The starting design is a nanobody (VHH) that sits against the strands and neighbouring loops of an Imm33 domain-containing immunity protein from Stenotrophomonas. Both chains are numbered sequentially as shown, without an antibody numbering scheme.

Target: MAQQAEVCKRYGAEIDMPEAESKLGLTPSAACGVLPIHGLRHLPRGDASGWYVWSGDYSEDPDFFEPLHVNHALSSAMVFARYLALPPGWRFLIGADGYEDVWYDASLLATE

Starting design: QVQLQESGGGSVQPGGSLTLSCAASGYTSSRYREGWFRQAPGKENEGVAAILTDTGQITYADSVKGRFTISRDNAKDTVYLRMNSLKPEDTAIYYCASLKLSVNPKDDKYYWGQGTQVTVSS

Predicted structure:
Amino acid sequence: MAQQAEVCKRYGAEIDMPEAESKLGLTPSAACGVLPIHGLRHLPRGDASGWYVWSGDYSEDPDFFEPLHVNHALSSAMVFARYLALPPGWRFLIGADGYEDVWYDASLLATE
Amino acid sequence: QVQLQESGGGSVQPGGSLTLSCAASGYTSSRYREGWFRQAPGKENEGVAAILTDTGQITYADSVKGRFTISRDNAKDTVYLRMNSLKPEDTAIYYCASLKLSVNPKDDKYYWGQGTQVTVSS
Repeated sequence: MAQQAEVCKRYGAEIDMPEAESKLGLTPSAACGVLPIHGLRHLPRGDASGWYVWSGDYSEDPDFFEPLHVNHALSSAMVFARYLALPPGWRFLIGADGYEDVWYDASLLATE
Repeated sequence: QVQLQESGGGSVQPGGSLTLSCAASGYTSSRYREGWFRQAPGKENEGVAAILTDTGQITYADSVKGRFTISRDNAKDTVYLRMNSLKPEDTAIYYCASLKLSVNPKDDKYYWGQGTQVTVSS
């Protein structure tokens, strides 16, 4: 919780921690910590937190998001877990050597 | 499609300055997160700086804050990286990159330039 609150404060975002039992979509490469790791958050729906987290560049085709409970990402200390309290509409990119790029994207909140 | 062309690389002595340019063509009405990455021999590709095309929000790597400035010319779709107070550890191939932003993560796509060499040596 402290790391999540710190990130939100750094970027001037409200804290919007997803329900611990909710799910995020995660590629296996991001779960293993392969950099760069990207994330974006849609509005929560049902048991979905709205988070999608993936890694790789244009030479990789990460077609499969697998469900993971948010509390598992937290308890496993996955490198992206500190960003998960960012509200819907937020994105991140984590790179090597502590590179952190976090920004708001209002288009993520549009309904179909 | 989107194509990115870098220019401005070269060799300088420590303390010197260089400005890199990245000219984009083929942008659509979509929004892009533009930036610079670099790769030194034996190291992973690392982010250097990024700018958002619509709001102008900027990010820098900690290692370059205060020395590097990213900017863009909206009329030319060209991104600049002004590098001052260059150090030997800044030696790398610098890549321009542009992320096309989409609501669907499967539709997010990075475009990369060919890279331009920056060498800082005494």

The binder's CDR1 forms salt bridges, from Arg31 to target Asp105 and from Arg33 to target Asp101. Binder Arg33, Leu52, Gln57 and Leu99 gather around target Trp103, while CDR3 stretches across target His38, His42, Trp54 and Arg91.

All structures and binding effects here are computed estimates that only experiments could confirm. Each variant mutates the parent, the best design up to that point, and is compared with it.

What is the call on phenylalanine in place of Tyr110: keep, cut or indifferent? Indifferent; predicted binding is flat. Either ring at this CDR3 position rests against target His38, so the tyrosine hydroxyl seems to add little. The parent keeps tyrosine.

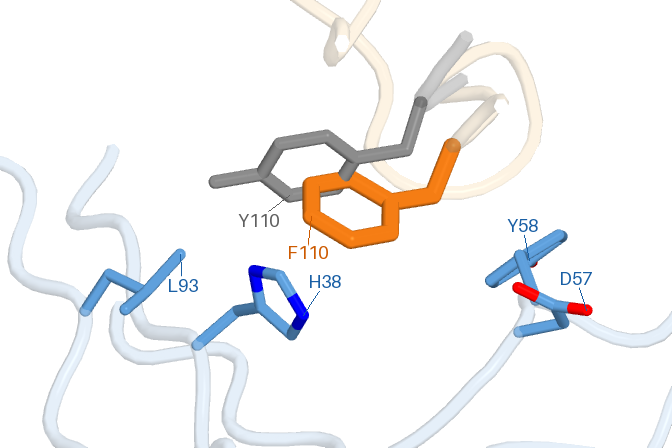
Phenylalanine (orange) in place of Tyr110 (gray), with target His38, Asp57, Tyr58 and Leu93 in blue. These views use one predicted model apiece and draw its polar contacts as dashes; the text follows the consensus of the predictions, so the two can differ.

If methionine goes in place of Arg33, does binding go down? Yes, it is predicted to drop sharply. The arginine pairs with target Asp101 and lies against target Trp103, whereas the variant cannot be placed on the target with confidence. Methionine offers a long, greasy chain but no charge, which suggests that the salt bridge matters.

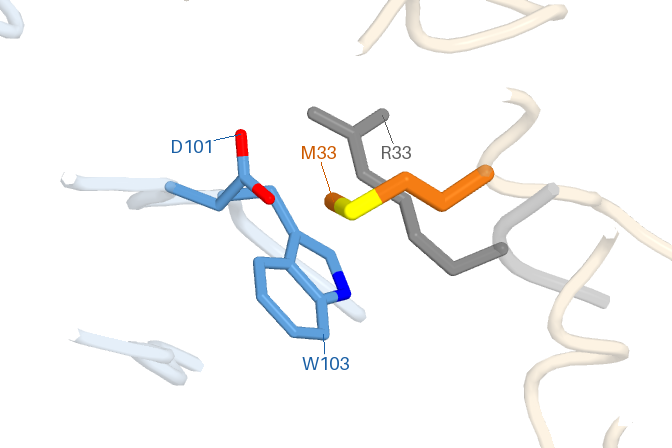
Methionine in place of Arg33, with target Asp101 and Trp103.

Would a variant with proline in place of Val103 outcompete the parent? Plausibly not; they look evenly matched in the prediction. This CDR3 residue keeps its backbone hydrogen bond to target His42 and its contact with target Ser107. It lets go of target Leu108, apparently at little cost, and valine stays.

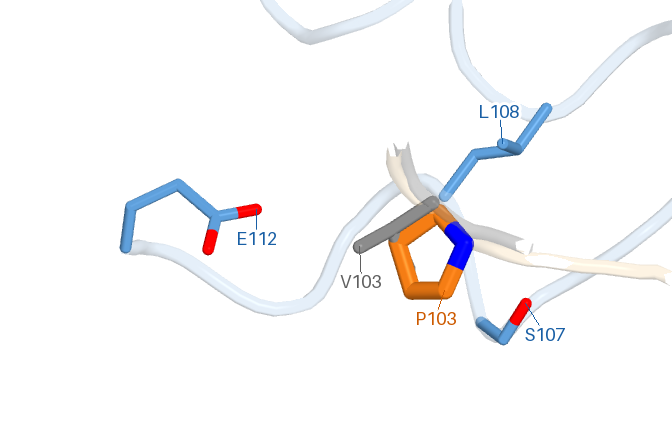
Proline in place of Val103, with target Ser107, Leu108 and Glu112.

Is it deleterious to combine lysine in place of Arg33, proline in place of Leu52 and leucine in place of Tyr111? Yes, predicted binding is weaker. Lysine preserves the contacts with target Asp101 and Trp103, and neither residue at binder position 111 engages the target steadily. Proline, in CDR2, gives up the leucine's contact with target Trp103. That is a likely cause, although the mutations cannot be separated.

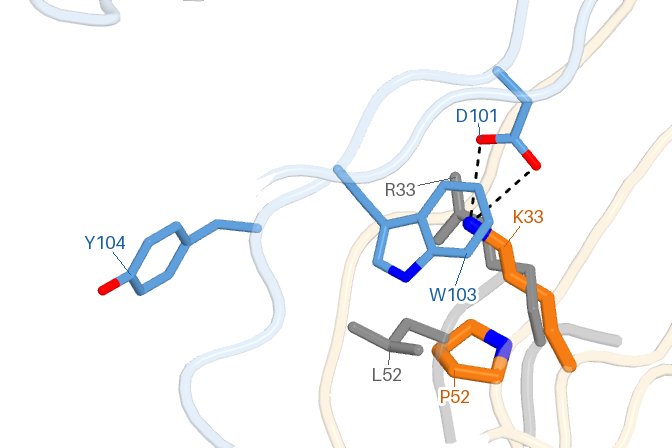
Lysine in place of Arg33 and proline in place of Leu52, with target Asp101, Trp103 and Tyr104.

Keep, cut or indifferent for isoleucine in place of Leu52? Cut; predicted binding worsens greatly. Leucine lies against target Trp103, but with its isomer the model finds no reliable docking arrangement. Isoleucine branches closer to the backbone, so this site may need leucine's shape as well as its hydrophobicity.

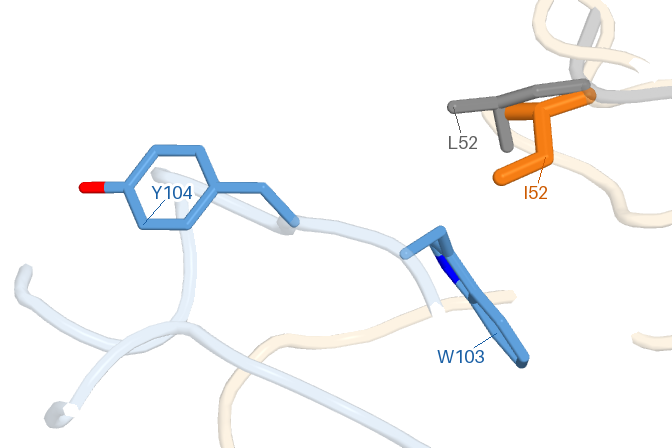
Isoleucine in place of Leu52, laid onto the earlier design's pose, with target Trp103 and Tyr104.

With valine in place of Leu99, does binding fall? Yes, the computed fall is large. The shorter CDR3 side chain no longer reaches target Trp103, and binder Leu101 comes away from target Arg91. A new hydrogen bond from binder Tyr110 to target His38 evidently does not compensate.

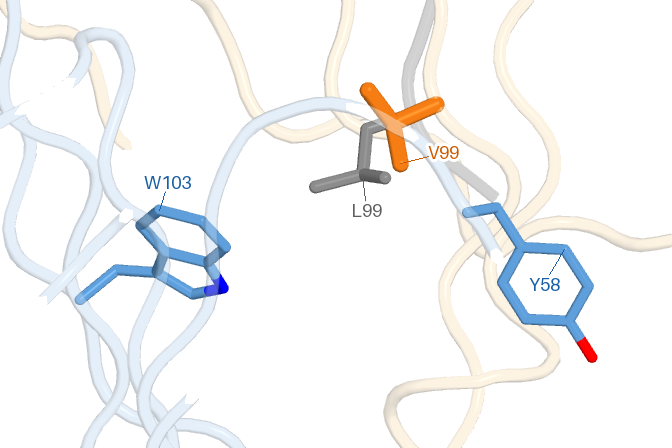
Valine in place of Leu99, with target Tyr58 and Trp103.

Would glutamine in place of Asp108 let the variant outcompete its parent? Yes, the prediction is that it would, and glutamine is carried forward. In CDR3, aspartate touches target Trp54 and forms a salt bridge with target Arg91. Glutamine keeps the Trp54 contact, hydrogen-bonds to Arg91 and also reaches target Leu40, though binder Gln57 loses its hydrogen bond to the backbone of target Val102. A longer, neutral side chain may suit this partly hydrophobic spot better than a charge.

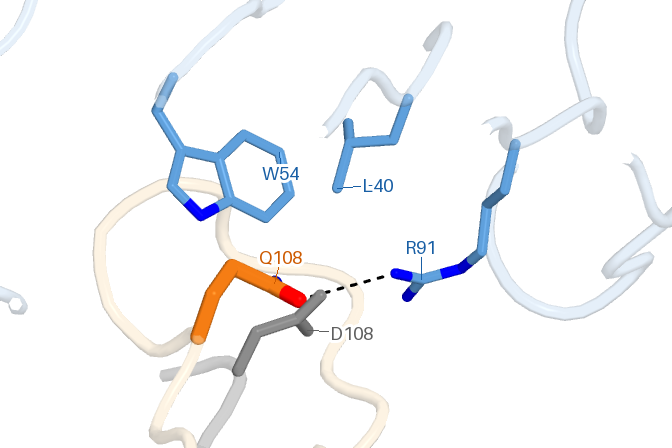
Glutamine in place of Asp108, with target Leu40, Trp54 and Arg91.

Is arginine in place of Tyr110 deleterious to binding? No, it is predicted to be neutral. Where tyrosine rests on target His38, arginine only grazes target His38, Asp57, Tyr58 and Leu93. The aromatic ring appears dispensable, but the charge finds no steady partner, and the parent is unchanged.

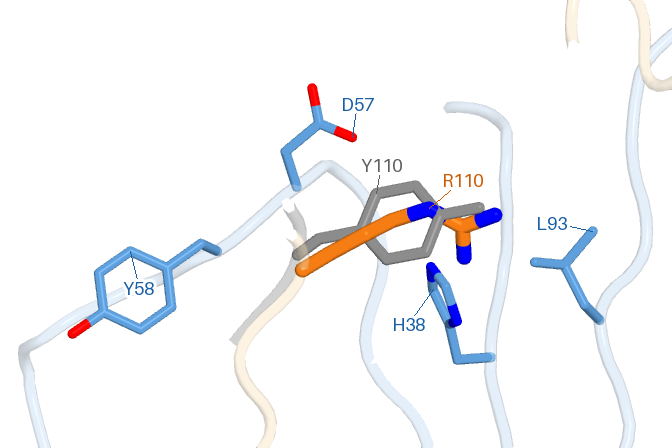
Arginine in place of Tyr110, with target His38, Asp57, Tyr58 and Leu93.

What is the call on serine in place of Arg33, arginine in place of Ala50 and phenylalanine in place of Leu101? Cut; modelled binding is far worse. Serine loses hold of target Asp101 and Trp103. Arg50 in CDR2 takes over both contacts, salt bridge included, where alanine only brushes target Tyr99 and Asp101. Phenylalanine keeps target Arg91 and adds target Trp103, and binder Pro105 gains target Leu40. These contacts do not explain so large a loss, and no one mutation can be blamed, but relocating the arginine does not rescue this combination.

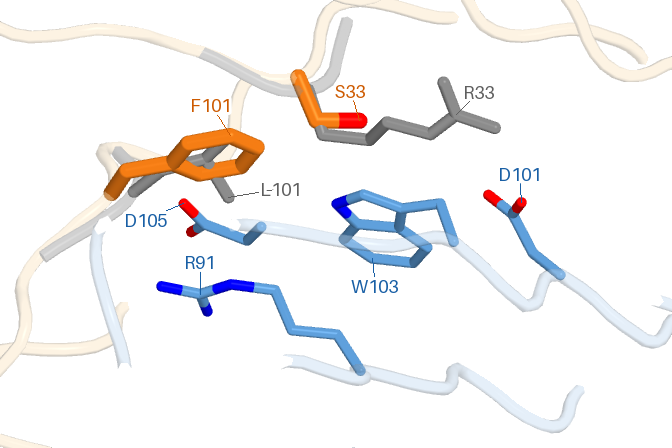
Phenylalanine in place of Leu101 and serine in place of Arg33, with target Arg91, Asp101, Trp103 and Asp105.

Does binding go down with proline in place of Lys106? Yes, it is expected to drop. The CDR3 lysine leans on target Phe65, while proline merely skims target Tyr58, Ser59 and Phe65. Binder Gln57 picks up contacts with target Val102 and Trp103, to no net benefit. The looser contact or proline's constraint on the loop backbone could be responsible.

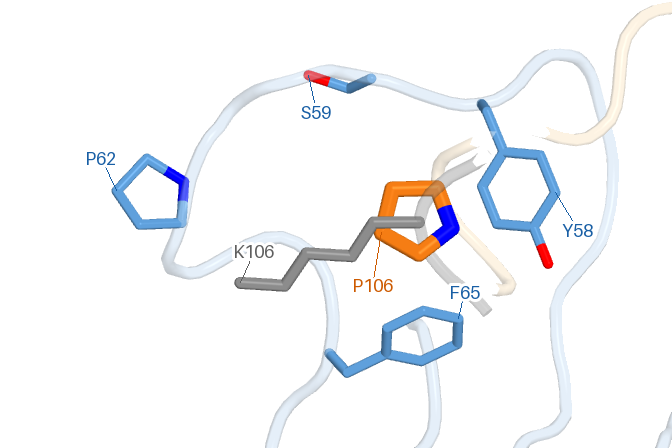
Proline in place of Lys106, with target Tyr58, Ser59, Pro62 and Phe65.

Would a variant with leucine in place of Arg31 outcompete the parent? Plausibly not; their predicted binding is about equal, and arginine stays. Leucine gives up the salt bridge to target Asp105 and a hydrogen bond to target Ser107, hardly touching either. Meanwhile binder Lys106 gains target Tyr58 and binder Gln108 loses target Leu40. This salt bridge seems much less important than the one from binder Arg33.

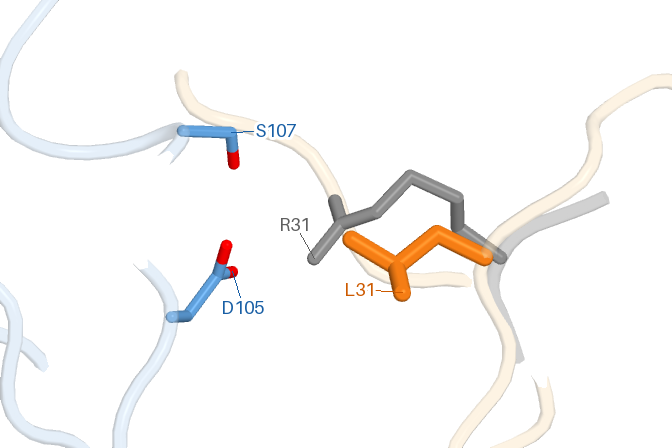
Leucine in place of Arg31, with target Asp105 and Ser107.

Is methionine in place of Tyr110 deleterious? No; it is predicted to be advantageous, and this variant becomes the parent. Both residues rest against target His38, so the contacts do not account for the gain. A flexible, nonpolar chain may fit there more closely than either the rings or the charged arginine.

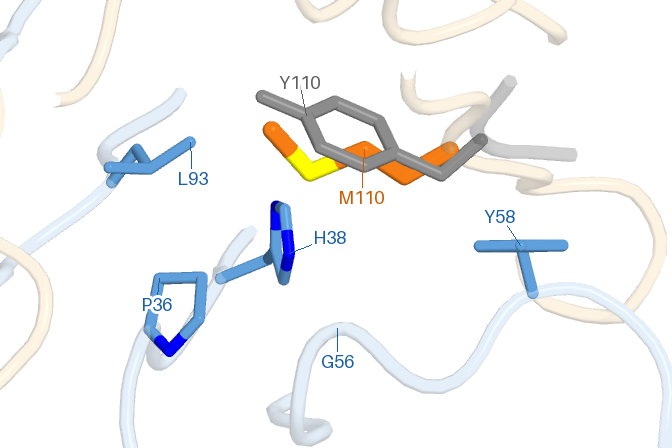
Methionine in place of Tyr110, with target Pro36, His38, Gly56, Tyr58 and Leu93.

Keep, cut or indifferent for glutamate in place of Ser102, tryptophan in place of Val103 and serine in place of Lys106? Keep; predicted binding improves, and all three CDR3 mutations pass to the new parent. Positions 102 and 103 retain their backbone hydrogen bonds to target Arg91 and His42, respectively. Where valine touches target Ser107 and Leu108, tryptophan spreads across target His42, Leu108, Ala110 and Glu112 and hydrogen-bonds to the backbone of Leu108 and Ala110. Serine has only a faint contact with target Phe65. The tryptophan's broad footprint is suggestive, but this variant alone cannot assign the credit.

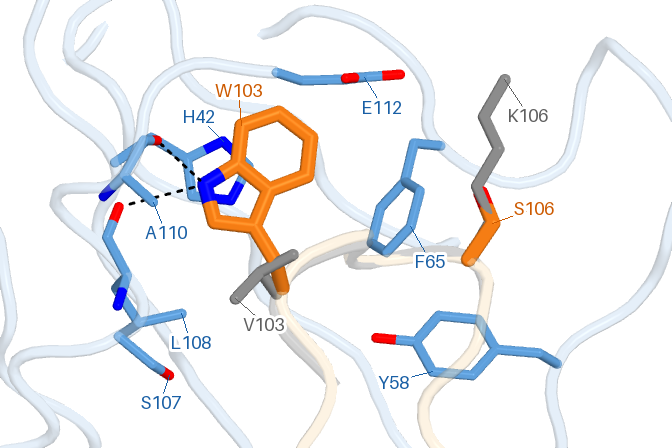
Tryptophan in place of Val103 and serine in place of Lys106, with target His42, Tyr58, Phe65, Ser107, Leu108, Ala110 and Glu112.

If glutamate goes in place of Ala50, does binding go down? Yes, steeply in the prediction. Alanine sits just within reach of target Tyr99 and Asp101, and the variant yields no trustworthy model of the complex. There is probably little room here, and a negative charge beside target Asp101 may add repulsion.

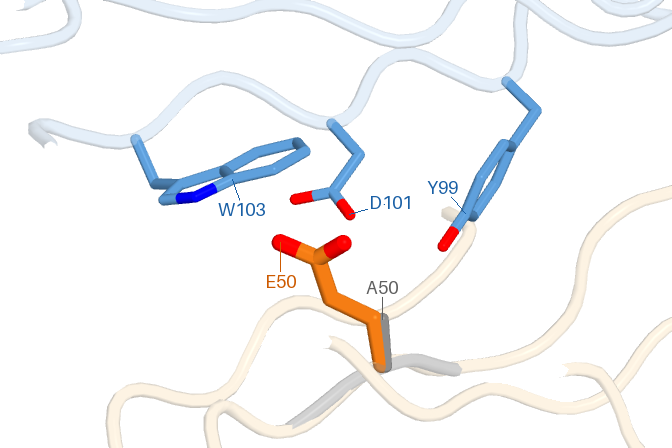
Glutamate in place of Ala50, laid onto the earlier design's pose, with target Tyr99, Asp101 and Trp103.

Would a variant with proline in place of Ala50, isoleucine in place of Leu99 and asparagine in place of Asp107 outcompete the parent? No, it is predicted to lose by a wide margin. Proline presses on target Tyr99 and Asp101, isoleucine keeps target His38 but loses target Trp103, and binder position 107 makes no lasting contact either way. Contacts shift elsewhere too: binder Leu52 leaves target Trp103, binder Phe37 leaves target Leu93, and binder Thr59 trades target Tyr99 for Glu100. The lost packing around Trp103 echoes valine at position 99, though the blame may be shared.

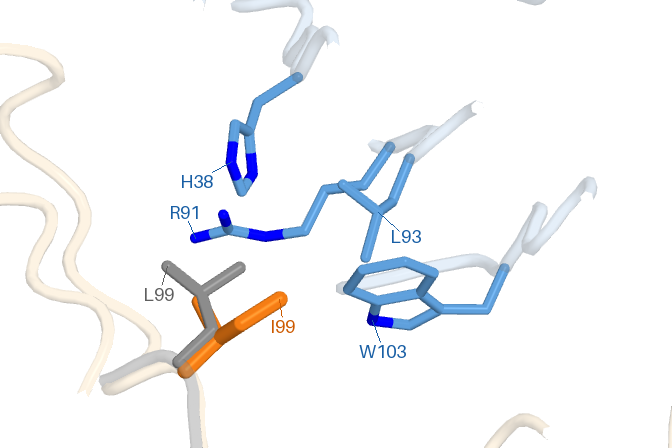
Isoleucine in place of Leu99, with target His38, Arg91, Leu93 and Trp103.

Is serine in place of the binder's Trp103 deleterious? Yes, computed binding is weaker. Serine keeps the backbone hydrogen bond to target His42 and still touches target Leu108, but the wider packing and the hydrogen bonds to the backbone of target Leu108 and Ala110 disappear. Binder Leu101 gains contact with target Trp103 without making up the difference. This supports a contribution from the tryptophan side chain, which stays.

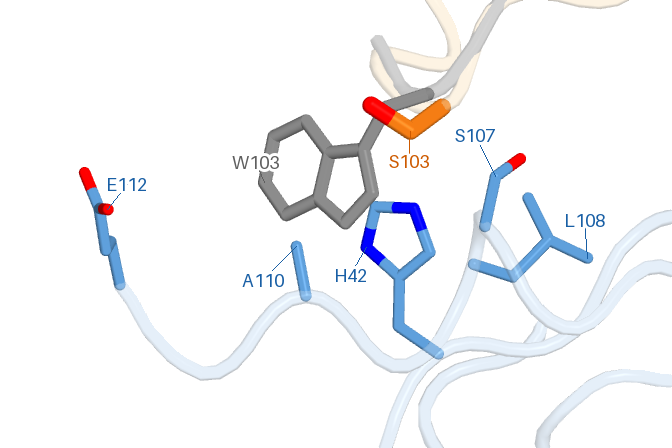
Serine in place of binder Trp103, with target His42, Ser107, Leu108, Ala110 and Glu112.

The best design overall carries Glu102, Trp103, Ser106, Gln108 and Met110, all in CDR3. Its interface is modelled with confidence, and it is predicted to bind far better than the starting design.

Final design: QVQLQESGGGSVQPGGSLTLSCAASGYTSSRYREGWFRQAPGKENEGVAAILTDTGQITYADSVKGRFTISRDNAKDTVYLRMNSLKPEDTAIYYCASLKLEWNPSDQKMYWGQGTQVTVSS

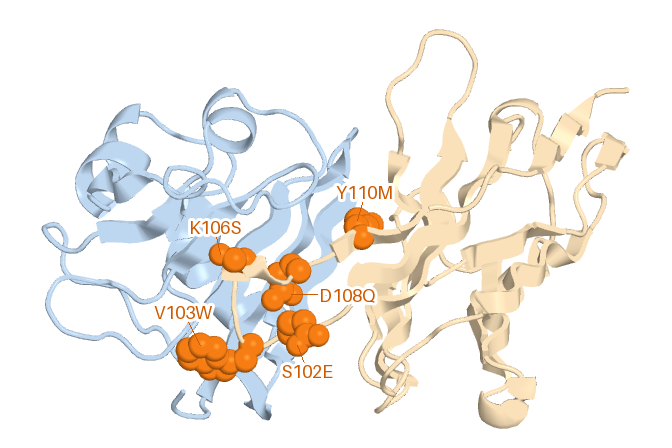
The whole final complex, with the target in pale blue, the binder in pale orange and the side chains that differ from the start as orange spheres.

What does this target want from a binder? The predictions favor an intact cluster around target Trp103: leucines at binder positions 52 and 99, and a positive charge at 33, with arginine the best supported, to pair with target Asp101. They favor a small alanine at nearby position 50. Further along CDR3, they favor tryptophan at 103 to cover target His42 and the stretch from Leu108 to Glu112, neutral glutamine at 108 against target Leu40, Trp54 and Arg91, and methionine at 110 against target His38. Binder position 31 looks more forgiving.

The predictions argue against removing the charge at binder position 33, putting side chains that branch near the backbone at 52 or 99, enlarging 50 or making it acidic, shrinking the tryptophan at 103 to serine, and placing proline at 106.